Tuning an antibody against a NIPSNAP family protein

The target is a NIPSNAP family protein from Oscillospiraceae: MYELRIYHINPGKLDLVVQRFEQHTFHIFERLGIQVVDFWVDCSGDDTLYYIVKWADKAEMDEKWGLFVDDAEWKAAYADSEKDGETVHTIENHLMERLAGAPQNWA

The starting binder is an antibody Fv: VH: EVKLVESGGGLVKPGGSLKLSCAASGFYILQTEMSWVRQTPEKRLEWVVSIDQLGLQRYLDSVKGRFTVSRDNARNILYLQMTSLRSEDTAMYFCARLPLDLNDDDDDPNVWGAGTSVTVSS VL: DVLMTQTPLSLPVSLGDQASISCRSSQTLLYSNGDTYLDWFLQKPGQSPKLLIYKASNRYSGVPDRFSGSGSGTDFTLKISRVEAEDLGVYYCFQSQQTPYTFGGGTKLEIK

Modelled complex:
Amino acid sequence: MYELRIYHINPGKLDLVVQRFEQHTFHIFERLGIQVVDFWVDCSGDDTLYYIVKWADKAEMDEKWGLFVDDAEWKAAYADSEKDGETVHTIENHLMERLAGAPQNWA
Amino acid sequence: EVKLVESGGGLVKPGGSLKLSCAASGFYILQTEMSWVRQTPEKRLEWVVSIDQLGLQRYLDSVKGRFTVSRDNARNILYLQMTSLRSEDTAMYFCARLPLDLNDDDDDPNVWGAGTSVTVSS
Amino acid sequence: DVLMTQTPLSLPVSLGDQASISCRSSQTLLYSNGDTYLDWFLQKPGQSPKLLIYKASNRYSGVPDRFSGSGSGTDFTLKISRVEAEDLGVYYCFQSQQTPYTFGGGTKLEIK
């Protein structure tokens, strides 16, 4: 099972959000066993970040996101990144399955 | 069935406290932004607070420092702790999943509870 | 803060009439991602608000096609092509382009 997450980022805050991912979020995901497929930023100049997470099932997804939002390092990093205003406007999340028979073209 | 059920409202004196609860069923509140919205006796709707998928909390300025949103993800319950209540906080309080993350192909529920009444009166 | 101004405050109609409700925002509701964060709700007596239209023009699931939303930027319109008795109540526009999220003052649709 896969989850597409789309962060609609407030104007001027994309670099701050990217820094937060690089300095904290990637490590927190690894520590909690949250398996990300990859991360992307929008090419068109929209302040939008995309990533896909691989989940065994919905129970793992709900457990791991619960651990993430309650994580002390996350809470501190989030609070620091928001000291000069809100960084993320809205978040979309879409649950997905791979097409049957689709080749896996990435590692 | 997707639904939200609020509780914990009542009559309280100015300066008092109340804690509202919102039990959600049919979806996980962690996977969406959840909000408290209030409706005044004059029928004006006012967004009060939201908590999103990252735990980000956003407050209406007039309640900031007095109200605290929280959730119990295991029980799927959203809370609103209200303190230092004022007469202008008198309203019907709704727990809501607002249409903040909808798109053309999205079947995600947009749902409000029936509300719980809060009256602040001396 | 984004001020939302609805007109009219009260809209008396006969069943079968076309109805048109206006909402104006003090700032653009077009967000940098190309979406317009303007929604329409209907609140019937004794009920909580129900979503009709999201992102200015998209009908929510189960909403009859007699409801349509239009507009862009700061000027928005909700139209009801043929008013039915079940459409009576108070209509609110709502913006979520930025916090604090704000509602319009409401438009009461009622029988003449």

The site combines a helical surface, including D62, W65, V69, W74, Y78 and E82, with strand residues Y7 to I9 and H89 to H94. Loops supply N10, P11, E86 and V88. Target residues carry no prefix, while antibody residues take H: for the heavy chain or L: for the light, numbered sequentially along each chain.

All structures and outcomes here are computed, and none has been confirmed by experiment. Each trial makes one change to the template, meaning the best design so far, and is compared with it.

1. What does H:Y28H do in CDR-H1? Predicted affinity increases. The tyrosine lies against K58 and D62, while the smaller histidine touches only D62. Elsewhere, H:Q53 loses its hydrogen bond to N93. A compact polar ring may suit this charged patch better, though the contacts alone do not explain the gain. The change enters the template.

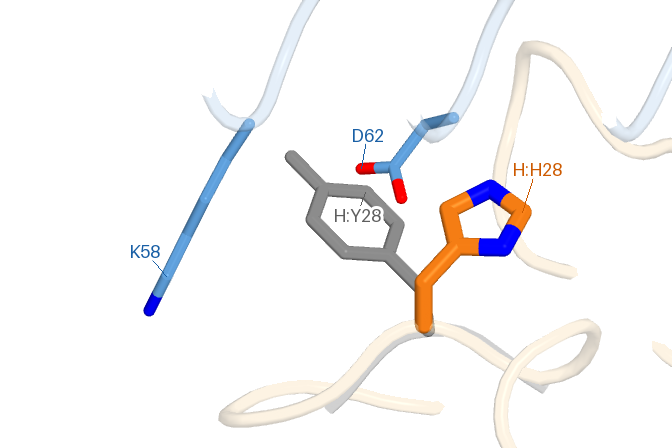
H:Y28H beside K58 and D62, with the old side chain in gray, the new one in orange and target residues in blue. Each close-up shows one of several predicted models, with close polar atoms joined by dashes; the text counts only contacts that most of the models share.

2. What happens when L:Y31F removes a hydroxyl from CDR-L1? The change is expected to help. In the template, the tyrosine hydrogen bonds to N10 and rests against H89. Phenylalanine gives up that bond and sits against both P11 and H89. Proline and histidine rings make good partners for an aromatic face, so the fit of the ring probably matters more here than the hydroxyl. The template takes on L:F31.

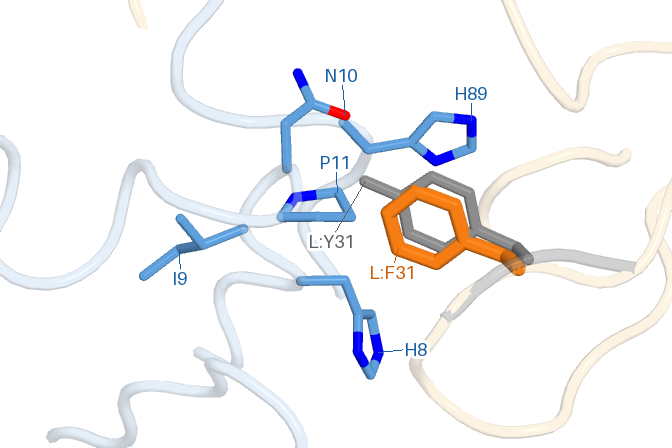
L:Y31F with H8, I9, N10, P11 and H89.

3. How does H:L54Y fare in CDR-H2? Predicted affinity falls sharply. The leucine nestles among Y7, W74, Y78 and I91, and its backbone hydrogen bonds to W74. With tyrosine, the complex has no reliable predicted arrangement, so there are no new contacts to read. A plausible cause is that this hydrophobic pocket cannot hold a long, rigid ring with a polar tip. Leucine stays.

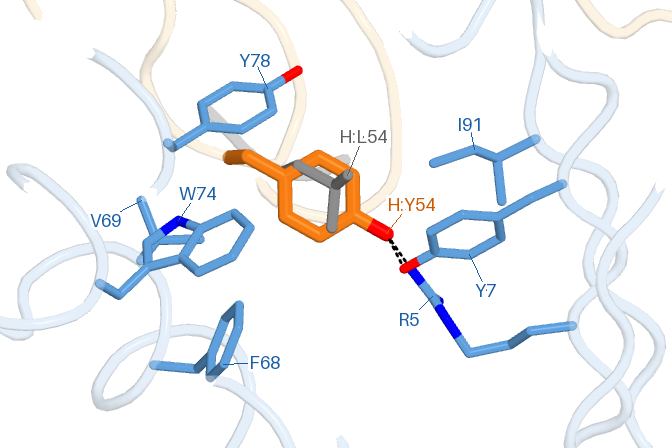
H:L54Y among Y7, F68, V69, W74, Y78 and I91.

4. Does H:L102I make a difference in CDR-H3? Predicted affinity is about the same. Neither leucine nor isoleucine makes consistent contact with the target, so moving the branch point has little to act on. H:Q31 picks up a contact with M61 elsewhere, without a clear benefit. The template is unchanged.

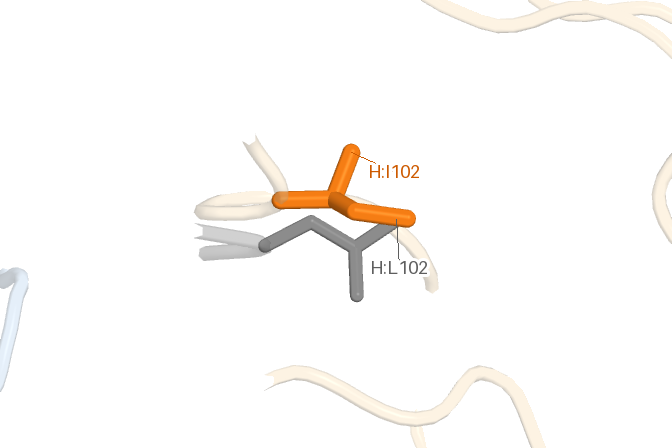
H:L102I, with no target residue near enough to be drawn.

5. What comes of L:Q97S in CDR-L3? The design ranks about level with the template. Glutamine hydrogen bonds to H89 through its own backbone, and serine does the same. A main-chain bond can survive a shorter side chain, which likely explains the indifference. Glutamine is retained.

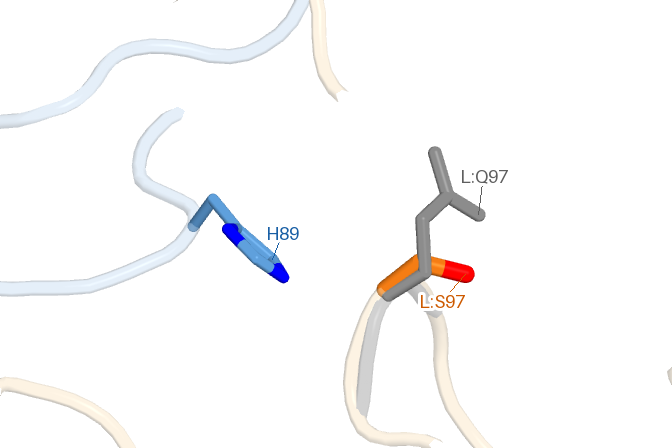
L:Q97S next to H89.

6. What if H:L56G removes a side chain from CDR-H2? The design is expected to be a stronger binder. The leucine leans on Y78 and E82, whereas glycine only grazes Y78. Meanwhile H:R58 gains a hydrogen bond to Y78, and L:N33 comes into contact with H8. Removing bulk next to the helix, or freeing the loop's backbone, may let the surrounding residues settle more comfortably. Glycine is carried forward.

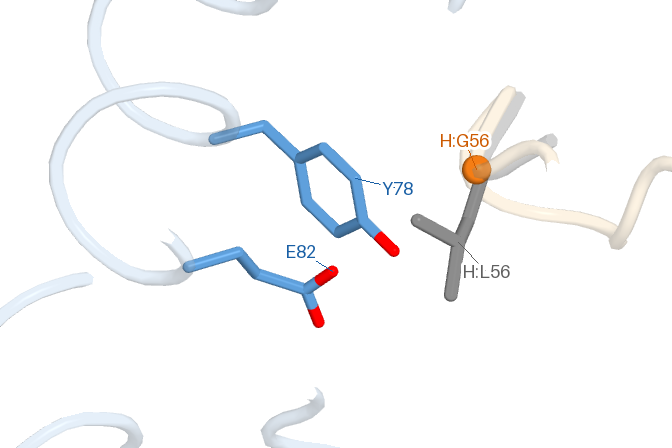
H:L56G near Y78 and E82.

7. How does the same position respond to H:G56R? Predicted affinity decreases. Where glycine hardly reaches the target, arginine lies against Y78 and E86, forms salt bridges with E82 and E86, and hydrogen bonds to the backbone of V88. But H:R58 loses its hydrogen bond to Y78, its salt bridge with E82 and its close fit against E86. The arginines appear to compete for partners, and since leucine also trails glycine here, bulk or lost flexibility may be the shared cost. The template keeps glycine.

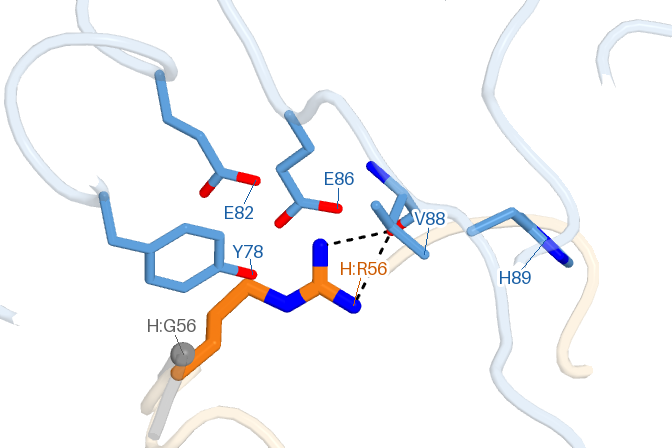
H:G56R with Y78, E82, E86, V88 and H89.

8. What does a hydrophobic side chain do in L:Q97I? Predicted affinity holds roughly steady. Isoleucine preserves the backbone hydrogen bond to H89, again suggesting that the main chain does the work. Elsewhere, H:D52 gains a hydrogen bond to Y78 and L:F31 reaches N10, while L:N33 slips away from H8. The change is not adopted.

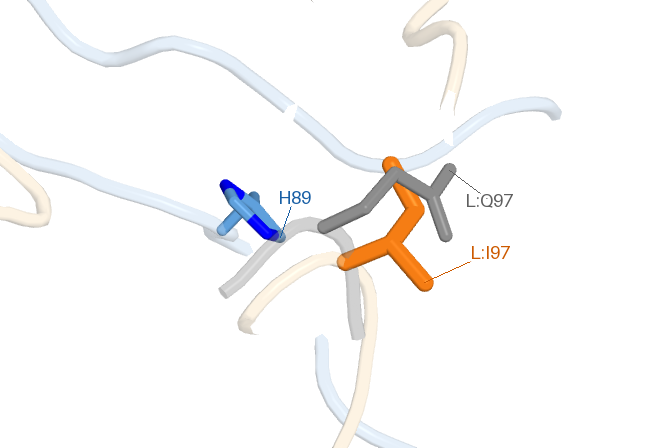
L:Q97I next to H89.

9. What is the effect of H:R58A in CDR-H2? The design ranks about the same. Arginine hydrogen bonds to Y78 and forms salt bridges with E82 and E86, while alanine has no lasting contact. L:T99 also loses its hydrogen bond to E86, although H:N73 now meets G66 and L:F31 meets N10. These new contacts may compensate, or the salt bridges may barely repay the cost of displacing water from charged groups. The result also cautions against explaining the outcomes at H:56 through H:R58 alone. Arginine remains.

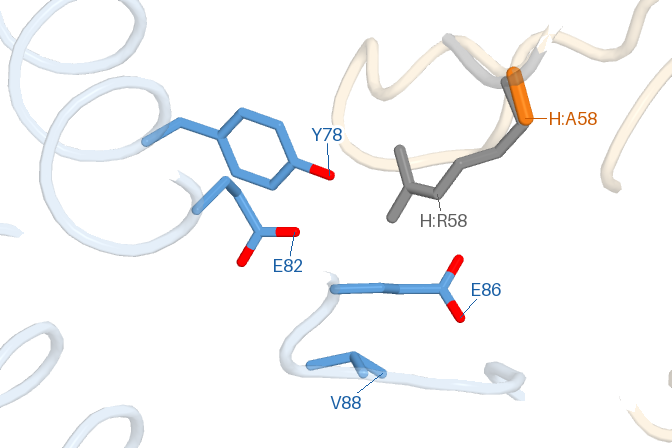
H:R58A with Y78, E82, E86 and V88.

10. Does adding a positive charge with H:N103K matter in CDR-H3? Predicted affinity scarcely moves. Asparagine rests against H94, and so does lysine. The acidic E92 is nearby, but no salt bridge appears, so the charge seems to go unused. The template keeps asparagine.

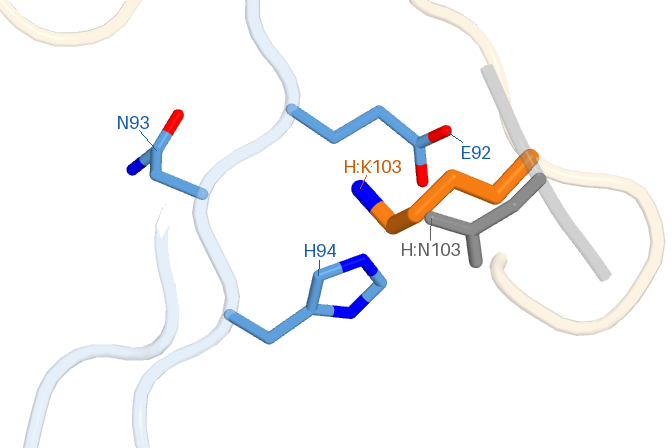
H:N103K near E92, N93 and H94.

11. What follows from H:L54G in CDR-H2? The change is expected to hurt. Glycine keeps the backbone hydrogen bond to W74 but loses leucine's side-chain contacts with Y7, W74, Y78 and I91. H:D52 gains a hydrogen bond to Y78, H:R58 trades its bonds to Y78 and E82 for one to the V88 backbone, and L:Y37 loses its bond to T90. Taken with the tyrosine result, this suggests a pocket that needs filling but has limited room. Leucine keeps its place.

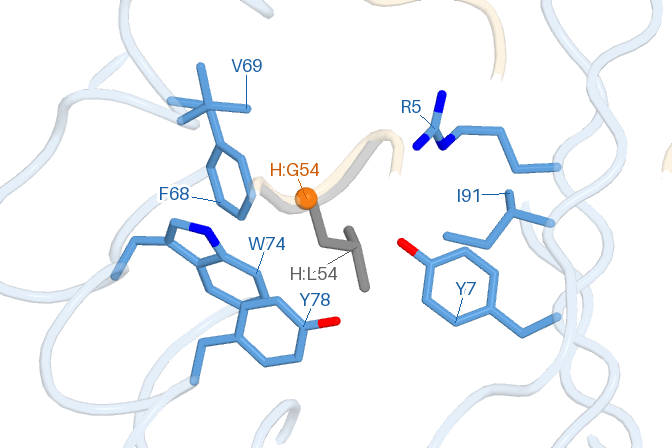
H:L54G among Y7, F68, V69, W74, Y78 and I91.

12. How does H:L100I play out in CDR-H3? Predicted affinity is essentially unchanged. Both leucine and isoleucine sit against T90, which seems to accept either shape. The hydrogen bond from L:Y37 to T90 disappears at no evident cost. The template stays as it is.

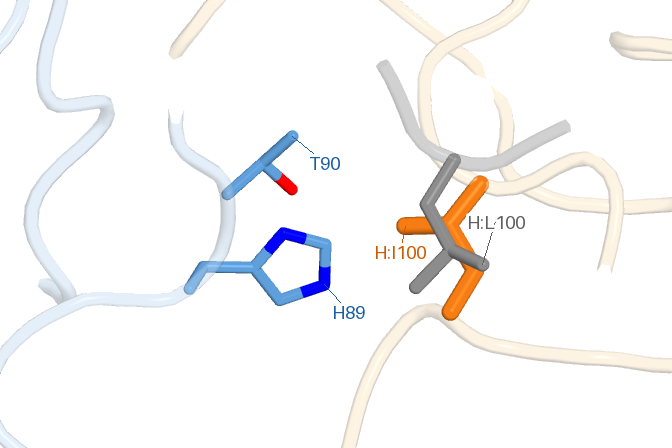
H:L100I beside H89 and T90.

13. What happens when H:D106S removes a negative charge from CDR-H3? The design ranks much like the template. Aspartate only brushes H94, and serine makes no regular contact, so this position seems peripheral. H:R58 loses its bonds to Y78 and E82, and L:Y37 its bond to T90, further hints that these are dispensable. Serine is not carried forward.

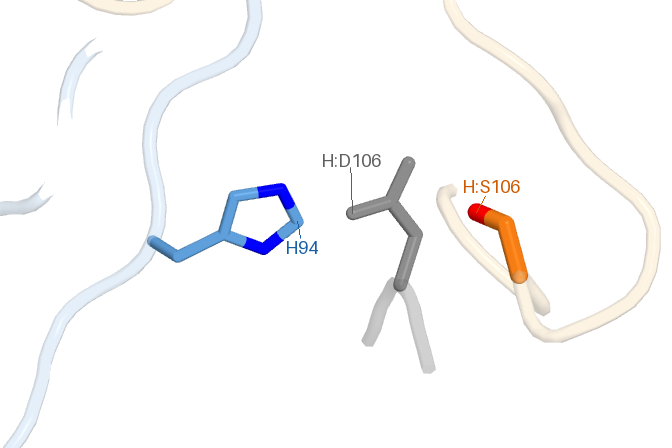
H:D106S near H94.

14. How does the longer, charged side chain of H:L100R perform? Predicted affinity stays about level. Leucine touches only T90, whereas arginine lies along H89 and T90 and hydrogen bonds to both the ring and the backbone of H89. Nearby, L:Q97 gains a hydrogen bond to H89 as L:S96 loses its backbone bond there. L:F31 and L:Y37 also gain contacts, while H:R58 and L:N33 lose some. The interface seems to exchange interactions without a net benefit, and leucine is retained.

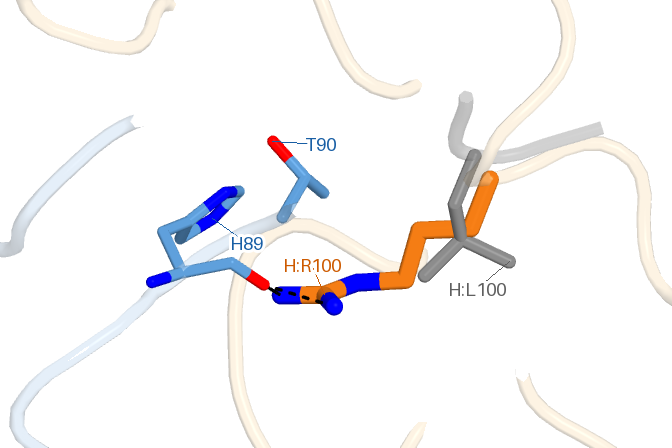
H:L100R beside H89 and T90.

15. What does L:Y37T do in CDR-L1? It is expected to make little difference. Tyrosine lies against H89 and hydrogen bonds to T90, while the shorter threonine only skims H89. L:N33 also loses touch with H8. The contacts do not explain why these losses cost so little, though L:F31 also covers H89 and may make another ring redundant. Tyrosine stays.

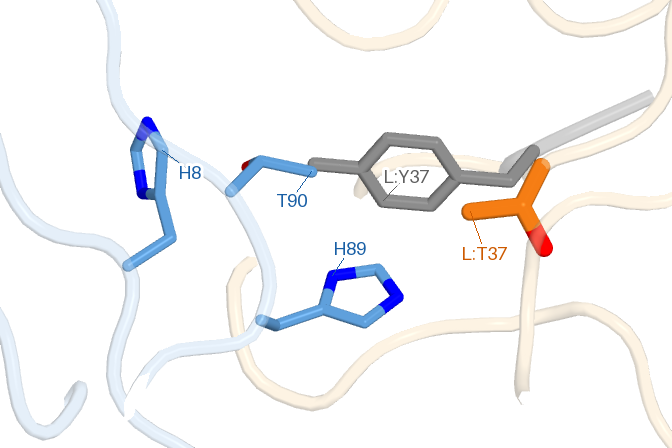
L:Y37T with H8, H89 and T90.

16. What about L:Q97T in CDR-L3? Predicted affinity is about the same. Threonine makes the backbone hydrogen bond to H89 just as glutamine, serine and isoleucine do, so side-chain identity seems to matter little. L:Y37 again loses its bond to T90 without a clear penalty. The template keeps glutamine.

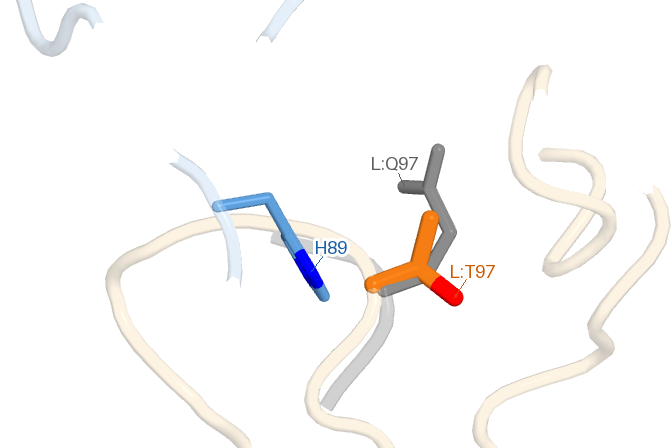
L:Q97T next to H89.

The best design overall comes from trial 6 and combines H:Y28H, L:Y31F and H:L56G. It ranks far better than the starting antibody, and its interface is predicted with confidence.

Its sequence is: VH: EVKLVESGGGLVKPGGSLKLSCAASGFHILQTEMSWVRQTPEKRLEWVVSIDQLGGQRYLDSVKGRFTVSRDNARNILYLQMTSLRSEDTAMYFCARLPLDLNDDDDDPNVWGAGTSVTVSS VL: DVLMTQTPLSLPVSLGDQASISCRSSQTLLFSNGDTYLDWFLQKPGQSPKLLIYKASNRYSGVPDRFSGSGSGTDFTLKISRVEAEDLGVYYCFQSQQTPYTFGGGTKLEIK

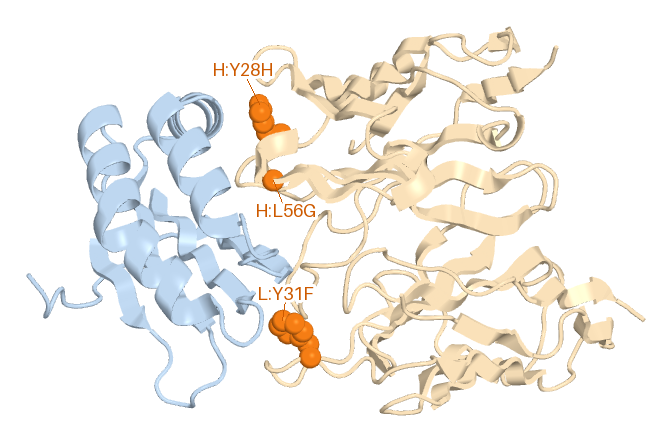
The whole final complex, with the target in pale blue, the binder in pale orange and the side chains that differ from the start as orange spheres.

So what does this target want from a binder? Above all, the predictions favor a medium-sized hydrophobic side chain at H:54, in the pocket formed by Y7, W74, Y78 and I91. Leucine suits it, while glycine is expected to weaken binding and tyrosine to weaken it greatly. The predictions also favor glycine at H:56 beside Y78, phenylalanine at L:31 against P11 and H89, and histidine over tyrosine at H:28 next to D62.

The modelled interface further includes H:L30 against W65 and V69, H:Q53 bonded to the backbone of I91, H:D101 against E92, L:S96 bonded through its backbone to H89, and L:T99 bonded to E86. None of these is varied, so their preferences remain open. L:97 holds H89 through its backbone and accepts every side chain tried, and H:58, H:100, H:102, H:103, H:106 and L:37 tolerate the changes tested.

The predictions argue against emptying or overfilling the H:54 pocket, placing bulk at H:56, and adding charge simply to collect polar contacts. On this surface, a good fit appears to count for more than extra hydrogen bonds or salt bridges.